# Reading an antibody interface with a PqqD family protein

The target was a PqqD family protein from Myxococcia: MGTAMPEVSDRRVPRRKDTLTHEVTDTDEVVIYDSNGPQLLVLNDMAAGIWLMIDGKRTIDDITGEIVNHVEAECATVTRDVLAFLGQLEQRKLIAWQEAT

The starting binder was an antibody Fv, comprising heavy-chain and light-chain variable domains: VH: QVQLVQSGAEMKKPGSSVKVSCKASGGTLNDRIVDWVRQAPGQGLEWMGGINTKDGTTKYAEKFQGRLTITADRATNTAYMELSSLRFEDTAIYYCARGLLKFTKSYNMVYWGQGTLVTVSS VL: DIVMTQSPLSLPVTPGEPASISCRSNQSLVKNGVSSFLNWYLQRPGQSPQVLIYFITNRFPGVPDRFSGSGSGTDFTLKISRVEAEDVGVYYCMQSVQLPVTFGPGTKVDIK

Structure prediction before any mutation:
């Protein structure tokens, strides 16, 4: 039977693909580009916030904690949304995971 | 790029009030934290208070409680501050600032107005 | 109230040289296990403050990559790897982990 212990749930560290850049629009959208390519994605709200916190240093838990500190939302909802969005970015090959060593 | 445009400079006498406006163009103030910060001549930055434009909730620094009122009008995309019972030490440039993204708990003050000089003199 | 201090208060620089500005808080800026409530601003002469760094390390888009932020807890640093003439102005750190929001006293960076 478990005791009340700190949960170490997700220590993975995402990093953006090196060729990506972004701009913040007048409506606080984040527009992502790849090198000289066309606009890849337009992000708003939660997704924009998550993207801005992907720095190759923050773990998934760190990103989730940052969002919870800045957004009025339940931690479980934020956790689910962070994981889902990072999964979408990985599927599109827009992020990779920082190597452990 | 969002731009915050503030109302013009004001000359005021001690004991009067001033109301400063802050209107966003190229973006919105809605569903953001909008803060008011002042800077006395030759001095640093002093946070006065802020408003959550989603629900109208205001927070004020204790020294301004009772003299400062911050409001926002969602329809006109404009925030206001009104400072009453003005004193000589209230002479300052007053800035509005808006947070990045629709994070209603965020005080990141990313976009700043041009500032409004308020001069209190006899 | 959380008191923010900065060092140095005046920083004469030669273009091309590195610069470093320290910011310290008298209380931890950690909330819910995360330290991210520190921003850096530059106020150029005659202008409004502009954000350089938010959440300790994040450069705002359009800010040159010669600017970098670091630190945690109570000690934070802004570095300029190679100062340019347009970097002249007053640099402020700001905490928003608790109200009232408080700023450091500023570091005036000027060409010597």
């Amino acid at each position: 039977m478990g005791t009340a212990m700190p949960e170490v749930s997700d220590r993975r560290v995402p990093r953006r693909k090196d060729t990506l850049t972004h701009e913040v629009t007048d409506t606080d959208e984040v527009v992502i580009y790849d090198s000289n390519g066309p606009q890849l994605l337009v992000l708003n709200d939660m997704a924009a916030g998550i993207w801005l916190m992907i720095d190759g240093k923050r773990t998934i838990d760190d990103i989730t904690g940052e969002i919870v500190n800045h957004v009025e939302a339940e931690c479980a909802t934020v956790t689910r949304d962070v994981l889902a969005f990072l999964g979408q970015l990985e599927q599109r090959k827009l992020i990779a995971w920082q190597e452990a060593t | 790029q969002v731009q915050l445009v503030q109302s013009g400079a004001e000359m005021k006498k001690p004991g009067s009030s001033v109301k400063v406006s802050c209107k966003a163009s190229g973006g919105t103030l809605n569903d953001r934290i909008v803060d008011w910060v002042r800077q006395a001549p030759g001095q640093g930055l002093e946070w006065m208070g802020g408003i959550n434009t989603k629900d109208g909730t205001t927070k004020y620094a204790e020294k301004f409680q009772g003299r400062l009122t911050i409001t926002a009008d969602r329809a006109t995309n404009t925030a206001y501050m009104e400072l009453s019972s003005l004193r000589f030490e209230d002479t300052a440039i007053y800035y509005c600032a808006r947070g990045l993204l629709k994070f209603t708990k965020s005080y990141n003050m990313v976009y700043w107005g041009q500032g409004t000089l308020v001069t209190v003199s006899s | 109230d959380i008191v923010m201090t900065q060092s140095p208060l005046s920083l004469p620089v030669t273009p091309g040289e590195p610069a470093s500005i320290s910011c310290r808080s008298n209380q931890s800026l950690v909330k819910n296990g995360v330290s991210s409530f520190l921003n850096w601003y530059l106020q150029r002469p005659g202008q409004s403050p502009q954000v350089l760094i938010y959440f300790i390390t994040n450069r705002f888009p359009g800010v040159p990559d010669r600017f970098s932020g670091s630190g945690s807890g109570t000690d934070f640093t802004l570095k300029i790897s190679r100062v340019e003439a347009e970097d002249v102005g007053v640099y402020y750190c700001m905490q928003s982990v608790q109200l009232p929001v408080t700023f450091g006293p500023g570091t005036k960076v000027d060409i010597k």

The site combined a helical surface, including target Leu52, Met53, Glu66 and His70, with a strand-and-loop region around target Val24 and Asp28. Numbering runs sequentially along each chain, rather than by an antibody convention. All structures and binding effects here are computed estimates that would need checking by experiment.

## The CDR-H3 tip and neighbouring light-chain loops

The first mutant combined heavy-chain p.Lys102Phe and p.Val110Ile with light-chain p.Val34Ser. Lys102 had grazed target Asp45, Val110 had no steady contact, and Val34 had rested on target Gly65 and Glu66. Predicted binding was improved, making this the best design so far. Phe102 lay across target Asp28, Asp45, Ala48, Gly49 and Leu52, Ser34 hydrogen-bonded to target Glu66, and Ile110 stayed clear. Small residues such as alanine and glycine leave room for a ring, a plausible but unisolated source of the gain.

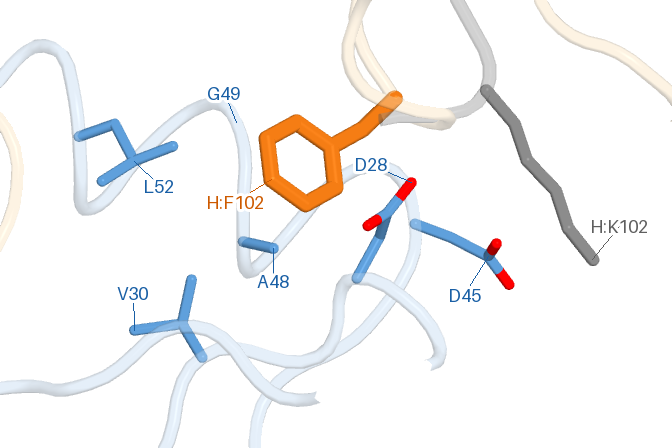
Heavy-chain p.Lys102Phe is shown with the old side chain in gray, the new in orange, and target residues, including Asp45, Ala48, Gly49 and Leu52, in blue. The close-ups each come from a single predicted structure, whose polar contacts are dashed; the text follows the consensus of the predictions, so the two can differ.

Heavy-chain p.Thr104Gly replaced a threonine that hydrogen-bonded to the backbone of target His70 and Glu72. It was predicted to be roughly binding-neutral and was not kept. Glycine lost both bonds, suggesting that they were dispensable or offset by new contacts elsewhere.

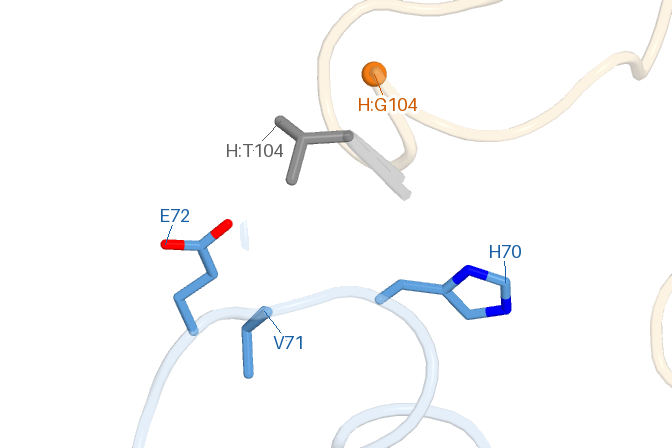
Heavy-chain p.Thr104Gly is shown with target His70, Val71 and Glu72.

Light-chain p.Tyr54Arg, p.Thr57Ser and p.Asn58Gly came next. Tyr54 had brushed target Leu52, Thr57 had hydrogen-bonded to target Asp55, and Asn58 to target Arg58 and the Leu52 backbone. This mutant was predicted to engage far less strongly than the best design so far and was dropped. It could not be placed reliably, so losing the asparagine's bonds was only one possible cause.

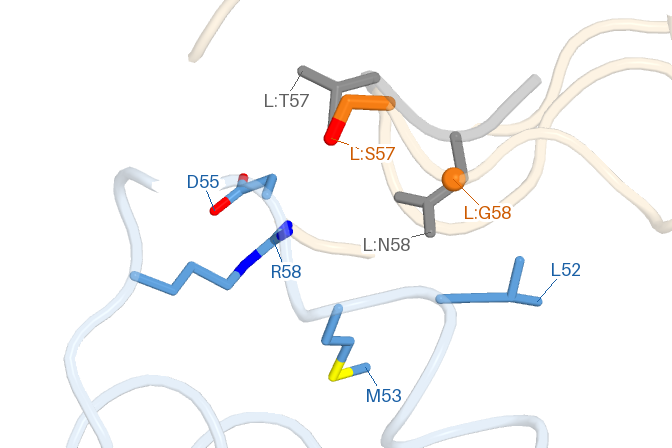
Light-chain p.Asn58Gly and p.Thr57Ser are shown with target Leu52, Asp55 and Arg58.

Heavy-chain p.Phe103Val and light-chain p.Phe55Leu replaced rings that shared target Met53 and His70; Phe103 also covered target Gly49 and Leu52. Predicted binding was impaired, and neither mutation was kept. Leu55 retained its predecessor's contacts, while Val103 only skimmed target His70. Valine was probably too short to span this patch.

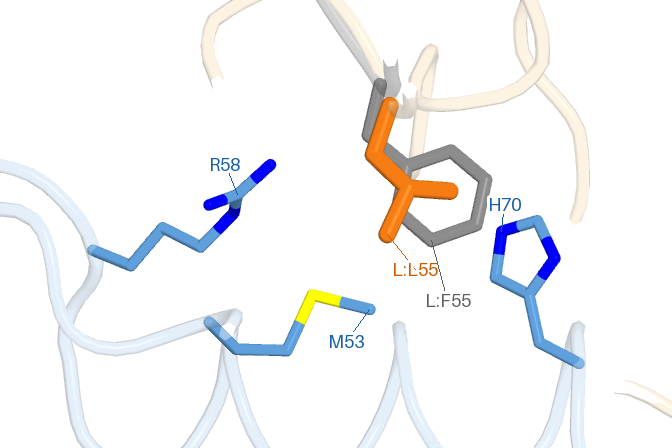
Light-chain p.Phe55Leu is shown with target Met53, Arg58 and His70.

Heavy-chain p.Leu101Lys and p.Thr104Gly were joined by light-chain p.Val97Phe. Leu101 had packed on target Asp28 and bonded to it through its own backbone, Thr104 had held the target backbone as before, and Val97 had no steady contact. The combination helped predicted binding and became the best design so far. Lys101 kept the same contacts, Gly104 grazed target His70, and Phe97 stayed off the target. These contacts did not explain the gain, although lysine may have suited the acidic surroundings.

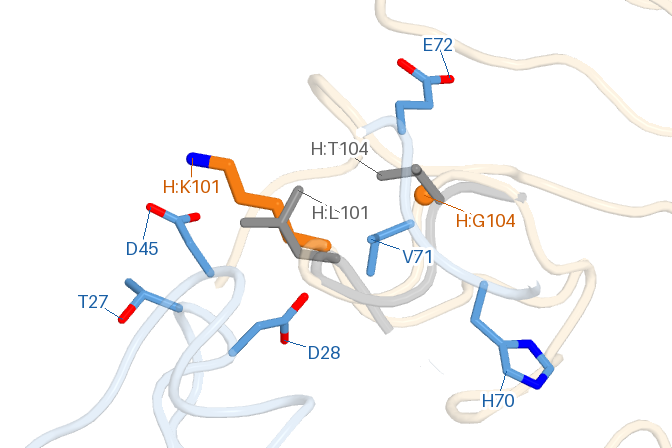
Heavy-chain p.Leu101Lys and p.Thr104Gly are shown with target Asp28, Asp45, His70 and Glu72.

Heavy-chain p.Gly27Ile and p.Ser106Ala accompanied light-chain p.Phe37Tyr. Gly27 had grazed target Asp26, Ser106 had hydrogen-bonded to target His70, and Phe37 had packed on target Asn69 and His70. The mutant was predicted to engage less strongly than the best design so far and was discarded. Ile27 packed on target Asp26 and Tyr37 bonded to target Asn69, but Ala106 merely rested on target His70. Losing the serine hydroxyl may have outweighed the additions.

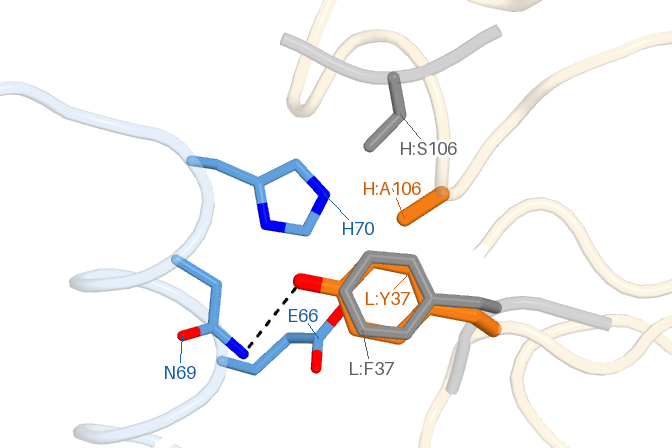
Light-chain p.Phe37Tyr and heavy-chain p.Ser106Ala are shown with target Glu66, Asn69 and His70.

## Around target Val24 and Asp28

Heavy-chain p.Leu100Ser and p.Phe103Leu changed a leucine lying against target Asp28 and the ring spanning target Gly49, Leu52, Met53 and His70. Predicted binding was severely impaired, and the pair was rejected. Ser100 scarcely reached target Asp28, and Leu103 lost target Leu52. Both smaller side chains probably left space unfilled.

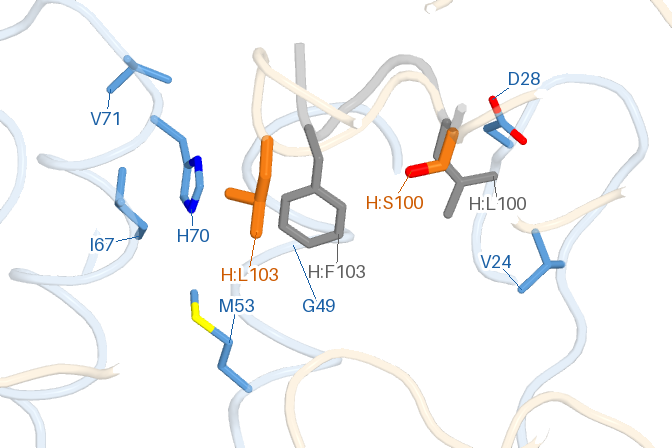
Heavy-chain p.Phe103Leu and p.Leu100Ser are shown with target Asp28, Gly49, Met53 and His70.

Light-chain p.Phe60Ser replaced a ring packed on target Val24. It greatly hindered predicted binding and was dropped. Serine made no lasting contact, and hydrogen bonds to target Asn69 and His70 vanished too. Hydrophobic cover over this valine apparently steadied the wider interface.

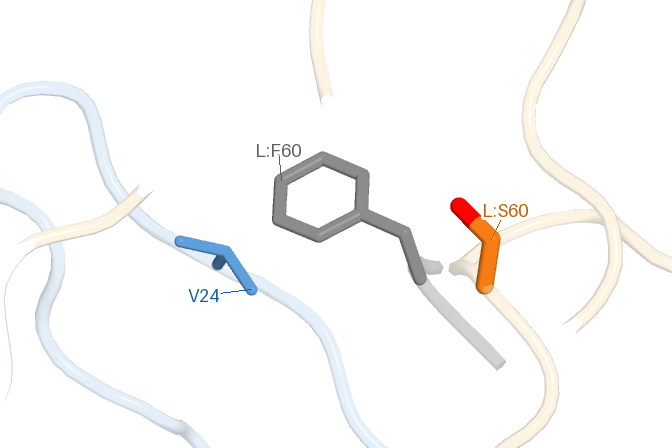
Light-chain p.Phe60Ser is shown with target Val24.

Heavy-chain p.Leu100Val shortened the leucine against target Asp28. The mutant was predicted to engage far less strongly than the best design so far and was set aside. No dependable pose emerged. Since valine is also hydrophobic, leucine's reach or shape probably mattered, perhaps in supporting the loop.

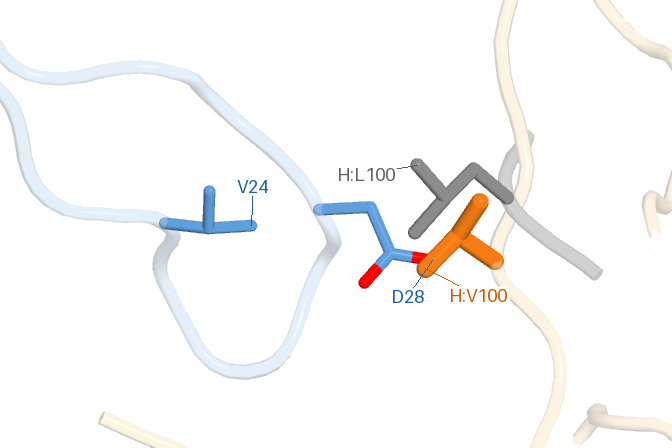
Heavy-chain p.Leu100Val is shown with target Val24 and Asp28.

## Around target His70 and Arg58

Heavy-chain p.Gly104Asn and light-chain p.Ser35Asn changed a glycine grazing target His70 and a serine whose backbone bonded to target Glu66. Predicted binding was improved, giving a new best design so far. Asn104 bonded to the backbone of target His70 and Glu72, Asn35 only brushed target Glu66, and heavy-chain Phe102 shifted toward target Met46, Gly49 and Val71. Threonine had made the same bonds at position 104 without clear benefit, so the ring's repacking may have contributed.

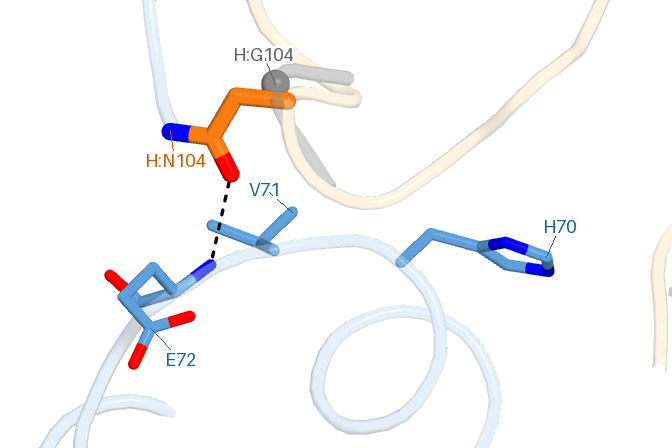
Heavy-chain p.Gly104Asn is shown with target His70, Val71 and Glu72.

Heavy-chain p.Arg98Asn came with light-chain p.Asn58Ser and p.Pro61Arg. Arg98 had formed a salt bridge with target Asp28, Asn58 had bonded to target Leu52 and Arg58, and Pro61 had lain against target His22, Glu23 and Val24. Together they greatly hindered predicted binding and were rejected. The complex could not be modelled confidently; losing the charge pair was a plausible cause, inseparable from the others.

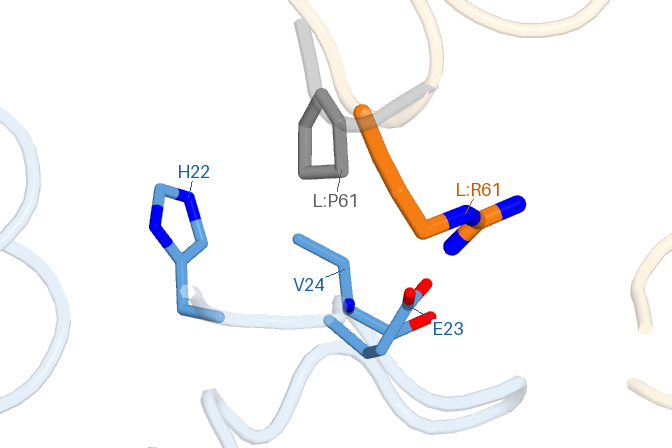
Light-chain p.Pro61Arg, overlaid on the earlier design's pose, is shown with target His22, Glu23 and Val24.

Heavy-chain p.Ser106Glu was combined with light-chain p.Ser36Phe and p.Phe60Glu. Both serines had hydrogen-bonded to target His70, Ser36 also to target Glu66, and Phe60 had covered target Val24. This mutant was predicted to engage far less strongly than the best design so far and was discarded. Its pose was uncertain. Larger residues may have crowded the histidine, though losing the ring at position 60 had already proved costly alone.

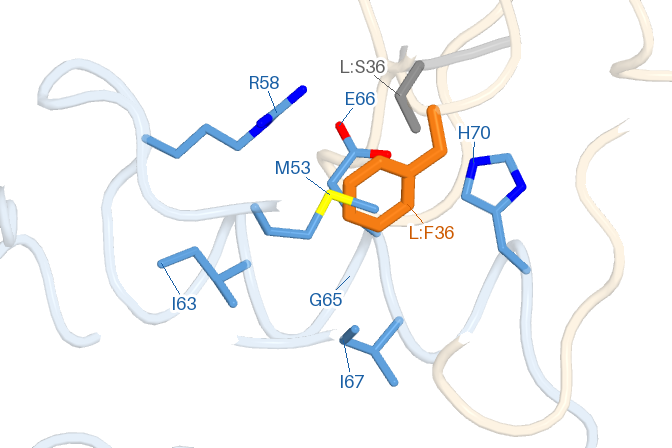
Light-chain p.Ser36Phe, overlaid on the earlier design's pose, is shown with target Met53, Arg58, Glu66 and His70.

Heavy-chain p.Lys101His and p.Phe103Met accompanied light-chain p.Asn58Asp. Lys101 had contacted target Asp28, Phe103 had covered the patch around target Met53, and Asn58 had bonded to target Leu52 and Arg58. Predicted binding was impaired, and none was kept. His101 added a bond to target Asp45, but Met103 retained only target His70. Asp58 formed a salt bridge with target Arg58 while sitting near target Asp55. Repulsion and reduced packing probably outweighed the new bonds.

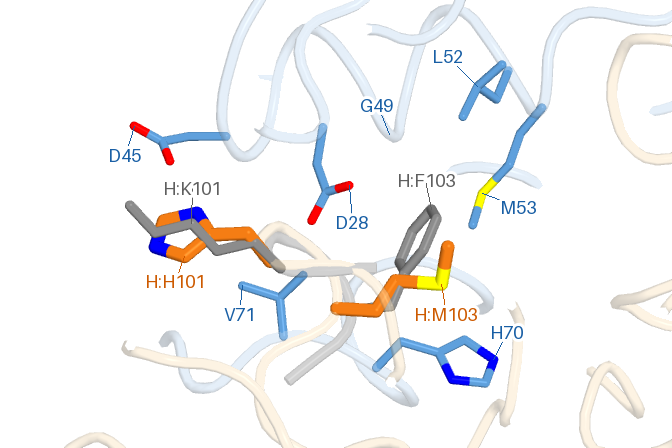
Heavy-chain p.Phe103Met and p.Lys101His are shown with target Asp28, Asp45, Met53 and His70.

## The acidic helix and the interface rim

Light-chain p.Ser34Tyr replaced a serine that touched target Glu66 and bonded to the target Asp62 backbone. It helped predicted binding, producing the best design so far. Tyr34 lay along target Asp61, Asp62, Gly65 and Glu66 and hydrogen-bonded to that Asp61. The glycine probably let the ring settle against the helix while the hydroxyl reached a carboxylate.

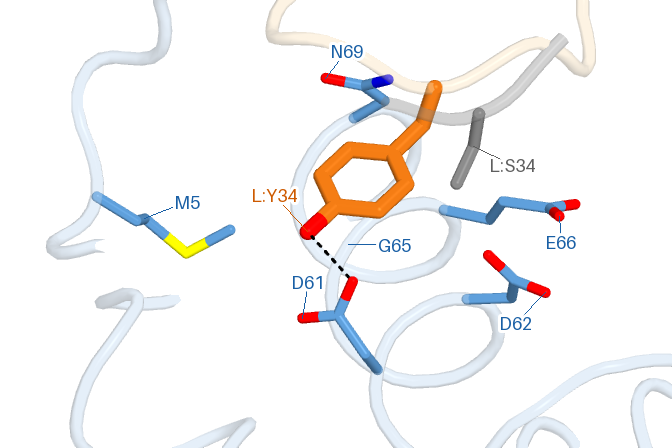
Light-chain p.Ser34Tyr is shown with target Asp61, Asp62, Gly65 and Glu66.

Light-chain p.Tyr34His and p.Phe60Trp exchanged that tyrosine and the ring over target Val24. The mutant was predicted to engage more strongly than the best design so far and took its place. His34 still packed along the helix but now bonded to target Asp62, while Trp60 covered target Val24. Either a better-placed polar ring or broader hydrophobic cover could have helped.

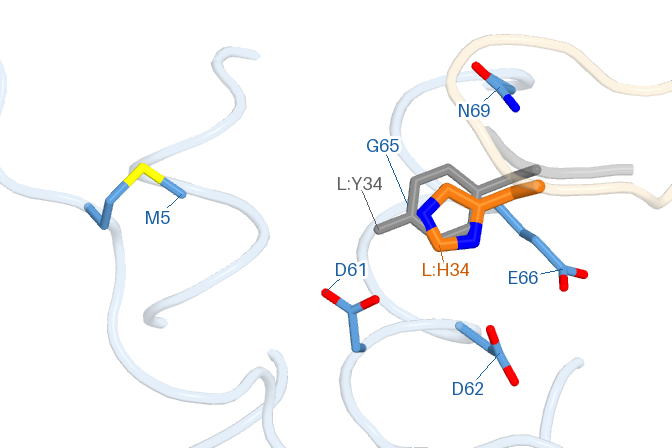
Light-chain p.Tyr34His is shown with target Asp61, Asp62, Gly65 and Glu66.

Heavy-chain p.Gly27Ile was combined with light-chain p.Phe37Trp and p.Thr57Asn. Gly27 had grazed target Asp26, Phe37 had packed on target Asn69 and His70, and Thr57 had bonded to target Asp55 and Arg58 while packing on the former. Predicted binding was impaired, and the mutant was dropped. Ile27 packed on target Asp26, Trp37 lost target Asn69, and Asn57 kept the bonds without the packing. Heavy-chain Phe103 also lost target Leu52 and His70, suggesting that the central fit was disturbed.

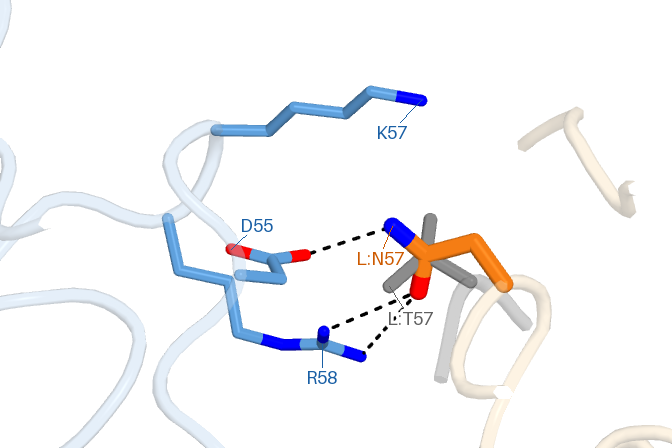
Light-chain p.Thr57Asn is shown with target Asp55, Lys57 and Arg58.

## The whole interface

The best design overall was the mutant that introduced light-chain His34 and Trp60: VH: QVQLVQSGAEMKKPGSSVKVSCKASGGTLNDRIVDWVRQAPGQGLEWMGGINTKDGTTKYAEKFQGRLTITADRATNTAYMELSSLRFEDTAIYYCARGLKFFNKSYNMIYWGQGTLVTVSS VL: DIVMTQSPLSLPVTPGEPASISCRSNQSLVKNGHNSFLNWYLQRPGQSPQVLIYFITNRWPGVPDRFSGSGSGTDFTLKISRVEAEDVGVYYCMQSFQLPVTFGPGTKVDIK

It also carried heavy-chain Lys101, Phe102, Asn104 and Ile110, and light-chain Asn35 and Phe97. Its interface was modelled confidently, and its predicted binding was far better than at the start.

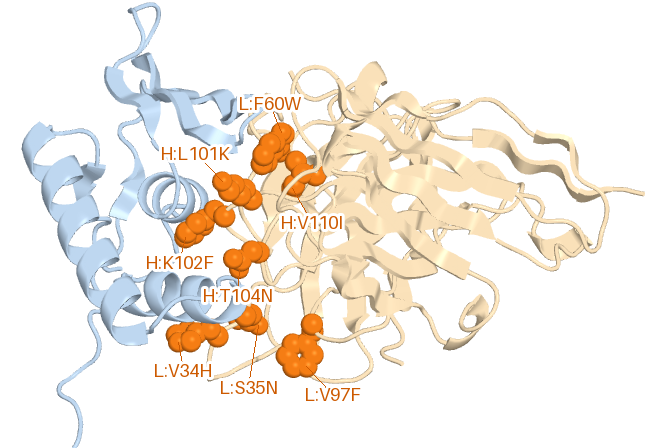
The final complex is shown with the target in pale blue, the binder in pale orange, and side chains differing from the start as orange spheres.

The predictions favored aromatic cover in three places: heavy-chain Phe102 and Phe103 around target Gly49 and Met53, phenylalanine or tryptophan at light-chain 60 over target Val24, and a hydrogen-bonding ring at light-chain 34 along the acidic helix. They also favored retaining heavy-chain Leu100 beside target Asp28.

With less certainty, because these positions changed only in combinations, they favored heavy-chain Arg98 opposite target Asp28, small hydroxyl side chains at heavy-chain 106 and light-chain 36 beside target His70, and light-chain Phe37, Phe55, Thr57 and neutral Asn58. The changes to avoid were shrinking heavy-chain Leu100, removing the rings at heavy-chain 103 or light-chain 60, and, more tentatively, crowding target His70 or placing negative charge near target Asp55.